# A nanobody against a DUF1871 protein

## The covered surface

The binder covers a patch of helices and loops on a DUF1871 domain-containing protein from Pseudomonadota, where hydrophobic side chains lie among acidic and polar ones.

Target sequence: MEENIKLIESLYKRISVILLNEWDPIGVQDFPEAFDEYDSYVAPLYKMLIDKKPLLDIFEYLVWAESEHMGLSTVDRQHTHLVAQKLKDLSG

Starting nanobody: QLQLVESGGGLVQAGGSMRLSCAASGDIFNYIMGWHRQAPGKQRELVAKIAIRLTYYDDSVKGRFTISRDNTKNTVYLQMNSLKVEDTAVYYCAAKSYRGKYYDYWGQGTQVTVSS

Predicted starting complex, target first:
């Protein structure tokens, strides 16, 4: 039970680190008081990885988050695709 | 190429208020927009910055200054209240890409002078 909780927390942390350090579509790294800004995306991405969703699903979720949820007028799709691949790779 | 033009500066009495505007030649959603200031003999310092929904203020202006933007006009504002003589400076609007390290676009500056 404690080992499973630690595994879940580790994957949540790895997703969170990628979102802040690699994805960062709105420059959260410049706003230290807002480092939790991407936390709401972690659980949906965790579920996609556990459910073995394909890369395209992860990519489309990130694009949706950038354009529709965050409201960006331009999405760097090549960068977002690389981030989606890094997230997918966490599922092994 | 983003062009930035500041306006709204001038002379104001201590304790007074002033609003600066920064008109951009393009869509500001893709940038962190910032206000910097430079007093004579001092280095340029960040005053406030804004992304889509995130703001930051230097401790010296917190509670007195408010940064905001109007996306339909591609304009960023700095509302300055409770002005002090120490706020006297040239104020610059600047823009940085979200993943960028440096502000790449700067306006010409607007003078703010606070008299006691």
């Amino acid at each position: 039970m404690e080992e499973n909780i630690k595994l879940i927390e580790s994957l949540y942390k790895r997703i969170s680190v990628i979102l802040l350090n690699e994805w960062d579509p709105i420059g959260v790294q410049d706003f230290p008081e807002a480092f939790d800004e991407y936390d709401s995306y972690v659980a949906p991405l965790y579920k996609m990885l556990i459910d073995k969703k394909p890369l395209l699903d992860i990519f489309e979720y990130l694009v949706w988050a950038e354009s529709e949820h965050m409201g960006l007028s331009t999405v760097d799709r090549q960068h977002t695709h690389l981030v989606a691949q890094k997230l997918k790779d966490l599922s092994g | 190429q983003l062009q930035l033009v500041e306006s709204g500066g001038g002379l104001v009495q201590a304790g007074g208020s002033m609003r600066l505007s920064c008109a951009a030649s393009g869509d500001i959603f893709n940038y962190i927009m910032g206000w910097h200031r430079q007093a004579p003999g001092k280095q340029r310092e960040l005053v406030a910055k804004i992304a889509i929904r995130l703001t930051y203020y230097d401790d010296s202006v917190k509670g007195r200054f408010t940064i905001s933007r109007d996306n339909t006009k591609n304009t960023v504002y700095l509302q300055m209240n409770s002005l002090k003589v120490e706020d006297t400076a040239v104020y610059y609007c600047a823009a940085k890409s979200y993943r960028g390290k440096y502000y790449d676009y700067w306006g010409q500056g607007t003078q703010v002078t606070v008299s006691s």

All structures and changes in binding here are predicted, not measured. Numbering is sequential along each chain, not by an antibody scheme. Each mutant changes the parent, the best binder so far, and replaces it only where stated.

## The loops around target Ile26 and Phe31

Problem. A mutant changes aspartate 27 to glutamate and asparagine 30 to histidine in CDR1, and leucine 54 to phenylalanine in CDR2. Asp27 hydrogen-bonds to target Ser73, Asn30 to target Ser73 and Thr74, and Leu54 rests on target Val28, Phe31 and Ala34. Is predicted binding worse?

Solution. Yes, worse. No reliable pose emerges, so contacts cannot identify the responsible change.

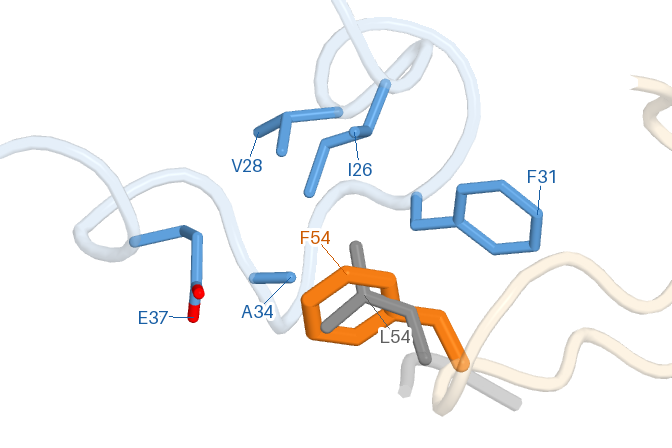
Leucine 54 (gray) to phenylalanine (orange), with target Val28, Phe31 and Ala34 in blue. Throughout, dashed lines are the polar contacts of just the one model drawn; the text follows the consensus of the predictions, so the two can differ.

Problem. In CDR3, Tyr98 lies against target Pro25, Ile26, Gly27 and Leu72. Change tyrosine 98 to arginine: which is predicted to bind more tightly, mutant or parent?

Solution. Neither; they look equivalent. Arginine keeps target Pro25 and Ile26 and hydrogen-bonds to the proline's backbone. New contacts from binder Phe29 and Arg53 may offset the lost packing.

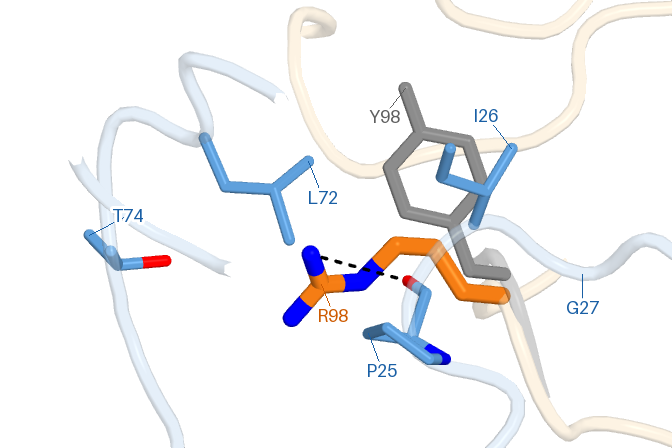
Tyrosine 98 to arginine, with target Pro25, Ile26 and Leu72.

Problem. In CDR2, Thr55 only grazes target Phe31. Is threonine 55 to tryptophan enhancing, neutral or detrimental for predicted affinity?

Solution. Neutral. Tryptophan also just brushes that ring, so its bulk probably goes unused.

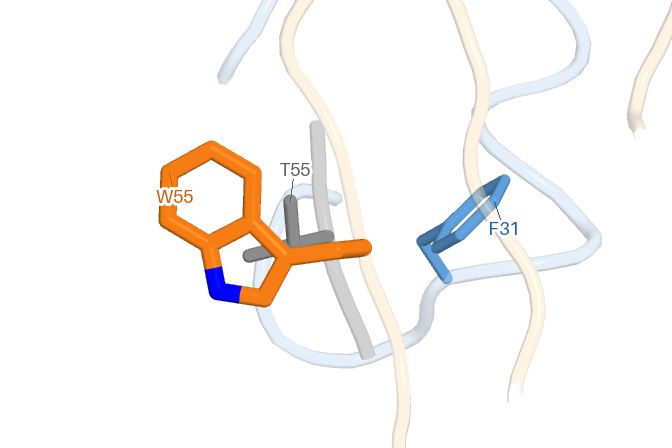
Threonine 55 to tryptophan, with target Phe31.

Problem. CDR2's Tyr56 leans on target Phe31. Is tyrosine 56 to aspartate expected to weaken binding?

Solution. No, it stays about equal. Aspartate still meets target Phe31. Binder Lys49 loses its salt bridge to target Asp30, perhaps offset by binder Phe29 settling against target Gly71 and Leu72.

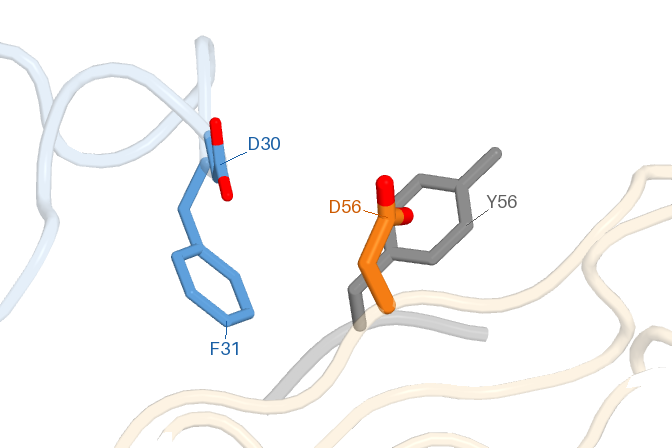
Tyrosine 56 to aspartate, with target Asp30 and Phe31.

Problem. Combine asparagine 30 to threonine, isoleucine 32 to alanine and tyrosine 98 to isoleucine. Asn30 bonds to target Ser73 and Thr74, CDR1's Ile32 touches target Asp30 and Phe31, and Tyr98 covers the target's Pro25 loop. Which has the tighter modelled binding?

Solution. The parent. The mutant's pose is uncertain, and the three effects cannot be separated.

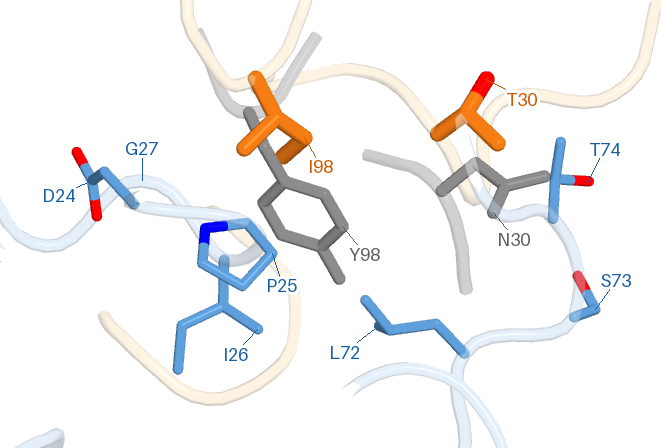
Tyrosine 98 to isoleucine and asparagine 30 to threonine, with target Pro25, Ile26, Ser73 and Thr74.

Problem. CDR1's Phe29 skims target Gly71 and Leu72, while binder Leu54 and Tyr56 both meet target Phe31. Classify the combined predicted effect of phenylalanine 29 to isoleucine, leucine 54 to phenylalanine and tyrosine 56 to leucine.

Solution. Enhancing; all three enter the parent. Phe54 adds target Ile26 and Glu37 to leucine's contacts, Leu56 keeps target Phe31, and Ile29 touches only lightly. Better hydrophobic fit is plausible, but no single change can be credited.

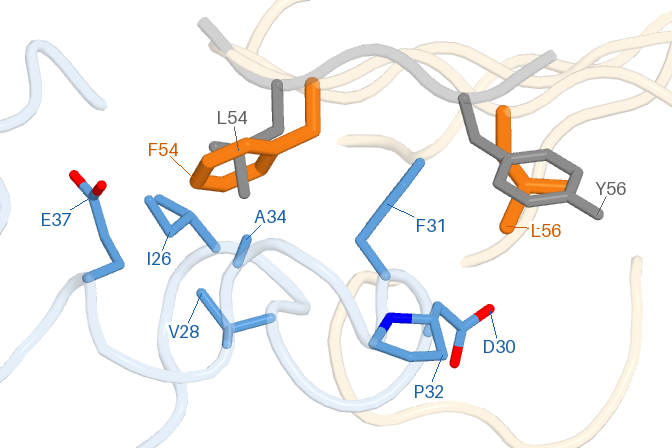
Leucine 54 to phenylalanine and tyrosine 56 to leucine, with target Ile26, Phe31 and Glu37.

## Beside target Glu37 and Pro25

Problem. CDR2's Arg53 forms a salt bridge with target Glu37. Does arginine 53 to threonine worsen predicted binding?

Solution. No, it is about the same. Threonine makes no lasting contact, suggesting the bridge adds little, as is common when water competes for the charges.

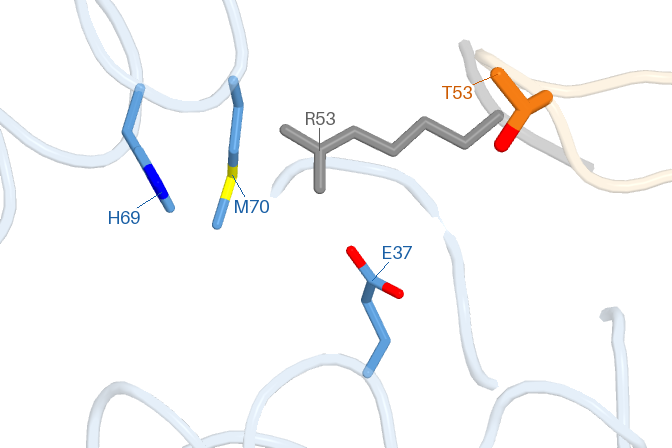
Arginine 53 to threonine, with target Glu37 and Met70.

Problem. Binder Tyr98 still covers target Pro25, Ile26, Gly27 and Leu72. Repeat tyrosine 98 to arginine in this parent: which is expected to bind more tightly?

Solution. The parent. Arginine bonds to the backbone of target Pro25 and Thr74 but leaves Gly27. Those bonds may not repay partly burying a charge, though the contacts do not explain why the earlier parent tolerates it.

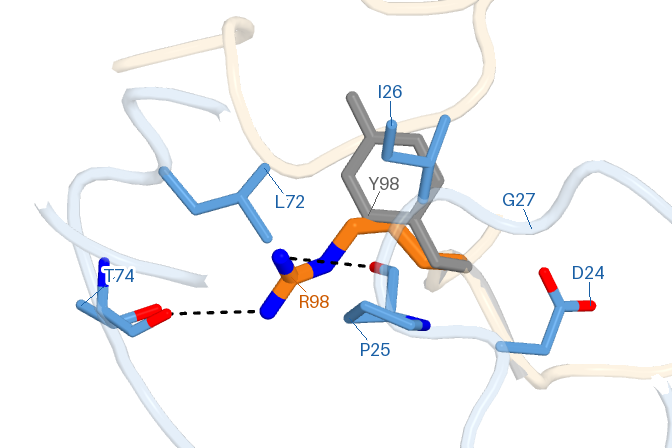
Tyrosine 98 to arginine, with target Pro25, Gly27 and Thr74.

Problem. Binder Phe54 sits against target Ile26, Val28, Phe31, Ala34 and Glu37. Classify phenylalanine 54 to glutamate by its effect on computed affinity.

Solution. Detrimental. Glutamate retains packing only with target Phe31 and Ala34, and brings its charge near target Glu37. Repulsion and lost hydrophobic contact probably both hurt.

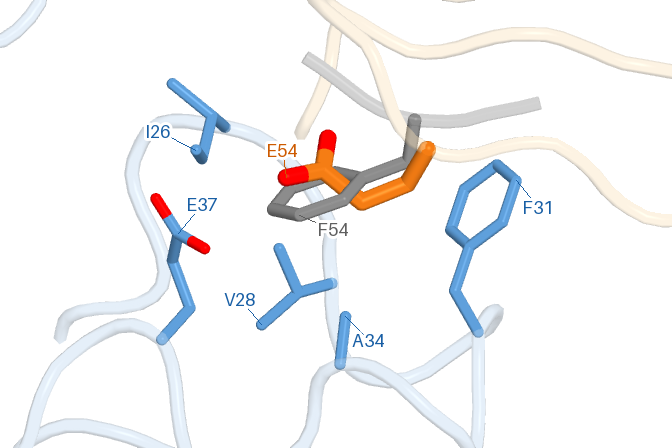
Phenylalanine 54 to glutamate, with target Phe31, Ala34 and Glu37.

Problem. Tyrosine 98 to alanine replaces the ring lying on target Pro25, Ile26, Gly27 and Leu72. Which is predicted to bind more tightly?

Solution. The mutant, which becomes the parent. Alanine touches only target Ile26, but binder Ile29 gains packing with target Ser73, and binder Asn30 with target Leu72. A small residue may let CDR1 settle closer than tyrosine or arginine allows.

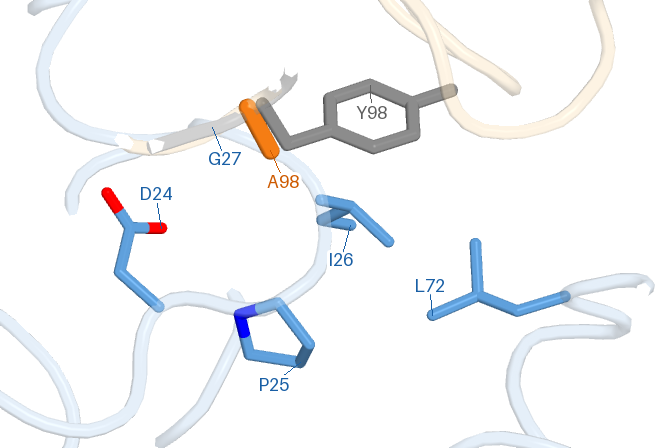
Tyrosine 98 to alanine, with target Pro25, Ile26 and Leu72.

Problem. Combine isoleucine 32 to serine, isoleucine 50 to tyrosine and phenylalanine 54 to methionine. Binder Ile32 and Phe54 press against target Phe31, which CDR2's Ile50 hardly reaches. Is predicted binding worse?

Solution. Yes, far worse. Packing around target Phe31 may be disrupted, but without a dependable pose the cause stays open.

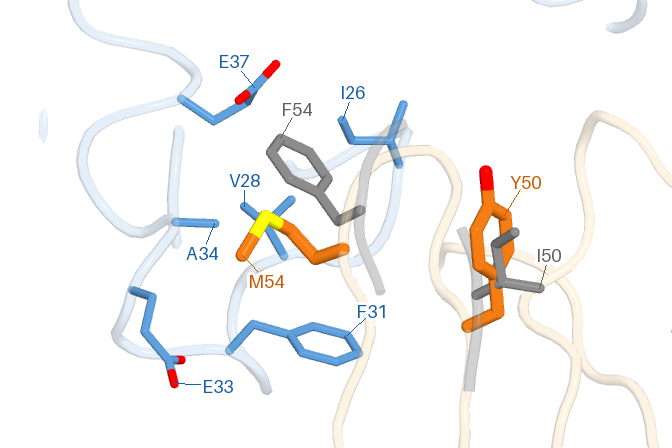
Phenylalanine 54 to methionine and isoleucine 50 to tyrosine, with target Val28, Phe31 and Ala34.

## Polar contacts and their hydrophobic neighbors

Problem. CDR3's Arg99 hydrogen-bonds to the target's Trp23 backbone and His79, and rests against that histidine. Classify the predicted effect of arginine 99 to tyrosine.

Solution. Strongly detrimental. Tyrosine keeps the backbone bond and touches target Pro25, Asp76 and His79, but the histidine hydrogen bond disappears, and binder Ile32 leaves target Asp30 and Phe31. The rigid ring may shift the binder, and arginine's charge probably suits this acidic area better.

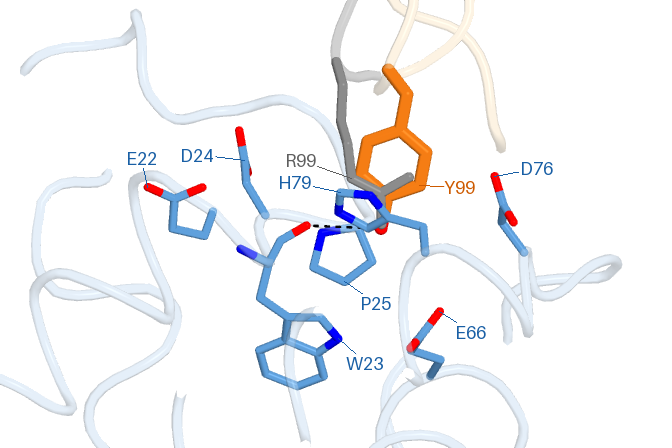
Arginine 99 to tyrosine, with target Trp23, Asp76 and His79.

Problem. CDR3's Lys96 forms a salt bridge with target Asp30. Is lysine 96 to tyrosine expected to weaken binding?

Solution. Yes, greatly. Tyrosine finds no steady partner, and CDR1 loses contacts with target Leu72 and Ser73. The charge pair likely helps seat the binder.

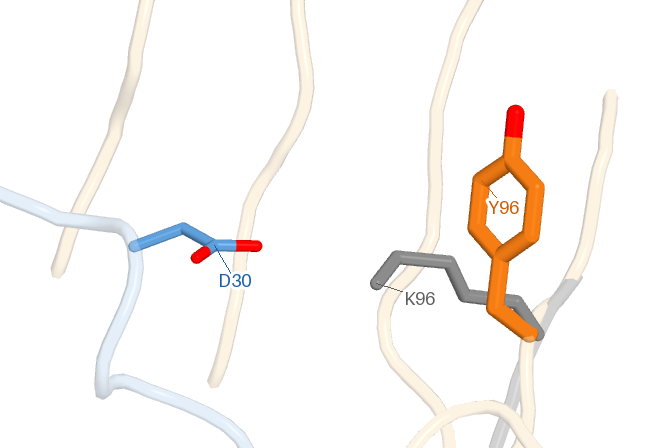
Lysine 96 to tyrosine, with target Asp30.

Problem. Binder Asp27 bonds to target Ser73, while binder Thr55 grazes target Phe31 and binder Leu56 rests on it. Combine aspartate 27 to isoleucine, threonine 55 to methionine and leucine 56 to methionine. Which has the tighter computed binding?

Solution. The parent. Met56 adds target Pro32 and Met55 remains peripheral, but Ile27 lacks the hydrogen bond and binder Ile52 leaves target Gly71. These losses may outweigh the gain, though no change is isolated.

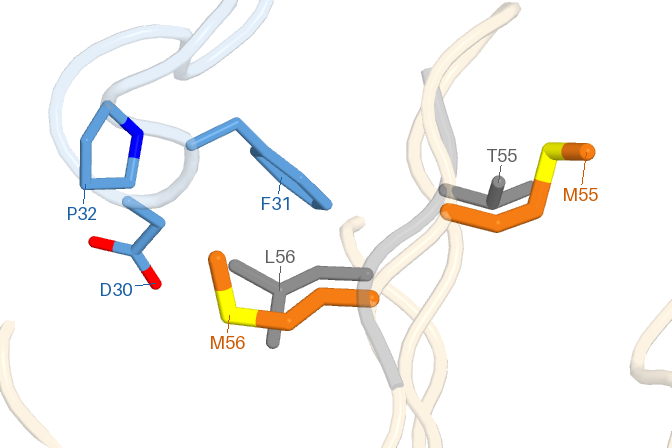
Leucine 56 to methionine and threonine 55 to methionine, with target Phe31 and Pro32.

Problem. CDR2's Ile52 touches target Ile26 and Gly71. Is isoleucine 52 to valine enhancing, neutral or detrimental for modelled affinity?

Solution. Detrimental. Valine keeps target Ile26 but misses Gly71; one carbon smaller, it seems too short to span both.

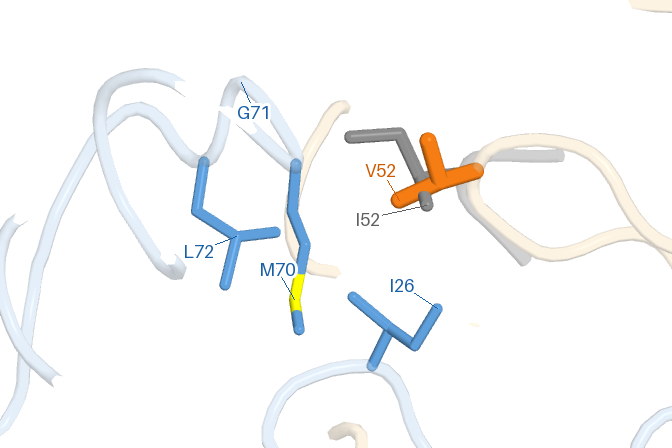
Isoleucine 52 to valine, with target Ile26 and Gly71.

Problem. Binder Asn30 lies against target Leu72 and bonds to both backbone and side chains of target Ser73 and Thr74. Does asparagine 30 to arginine worsen predicted binding?

Solution. Yes, by a wide margin. Arginine merely brushes target Leu72 and Thr74, and binder Ile29, Ile52 and Phe54 also lose contacts. The short amide, both donor and acceptor, apparently fits this loop as a long cation cannot.

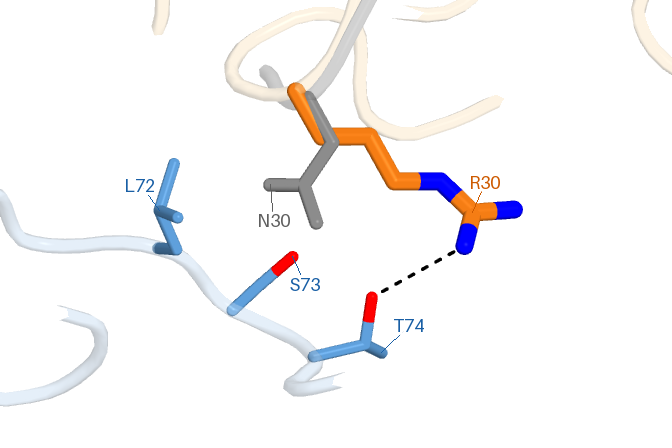
Asparagine 30 to arginine, with target Leu72, Ser73 and Thr74.

Problem. Lysine 96 to asparagine replaces the salt-bridge partner of target Asp30. Which is predicted to bind more tightly?

Solution. The parent, by far. The mutant has no trustworthy pose. Since a small neutral residue and a large one both fare badly, lysine's charge and reach probably matter.

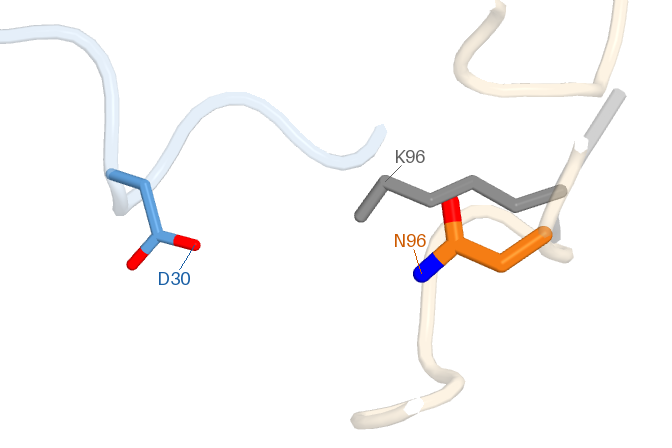
Lysine 96 to asparagine, with target Asp30.

Problem. Binder Phe54 contacts target Ile26, Val28, Phe31, Ala34 and Glu37. Classify the predicted effect of phenylalanine 54 to isoleucine.

Solution. Enhancing, and the change is kept. Isoleucine touches only target Val28, Phe31 and Ala34. Contacts alone do not explain the gain; a compact, branched side chain may fit with less strain.

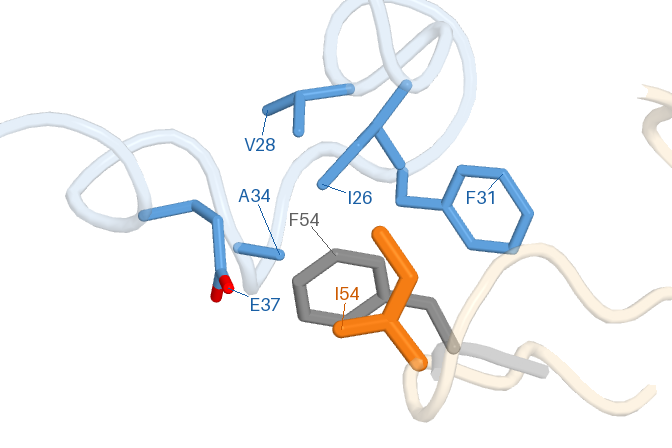
Phenylalanine 54 to isoleucine, with target Val28, Phe31 and Ala34.

## The whole interface

The best design differs from the start by carrying Ile29, Ile54, Leu56 and Ala98. It is predicted to bind far better, with moderate confidence in the modelled interface.

Its sequence: QLQLVESGGGLVQAGGSMRLSCAASGDIINYIMGWHRQAPGKQRELVAKIAIRITLYDDSVKGRFTISRDNTKNTVYLQMNSLKVEDTAVYYCAAKSARGKYYDYWGQGTQVTVSS

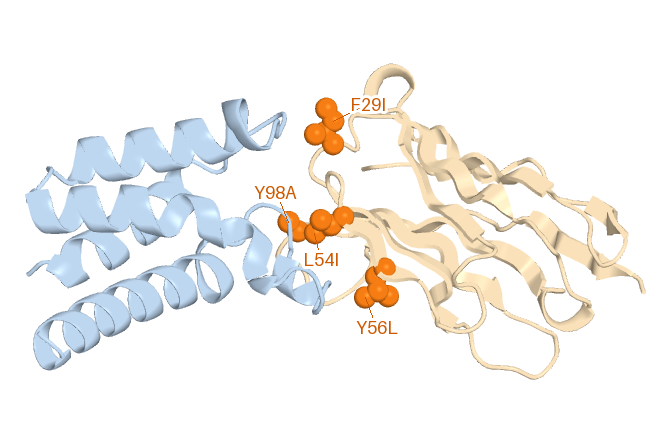
The final complex, with the target pale blue, the binder pale orange and side chains differing from the start as orange spheres.

The predictions favor three polar anchors on the binder: Asn30 for target Ser73 and Thr74, Lys96 for target Asp30, and Arg99 for the target's Trp23 backbone and His79. They also favor aliphatic packing, with binder Ile54 on target Val28, Phe31 and Ala34, and binder Ile52 long enough to reach target Gly71. Binder Ile32 and Leu56 add to the packing around target Phe31, and a small side chain does best at binder position 98.

Binder positions 53, 55 and 56 each tolerate the one change tested there alone. The predictions argue against an acid at 54, a shorter side chain at 52, a bulky one at 98, and replacing any of the three anchors.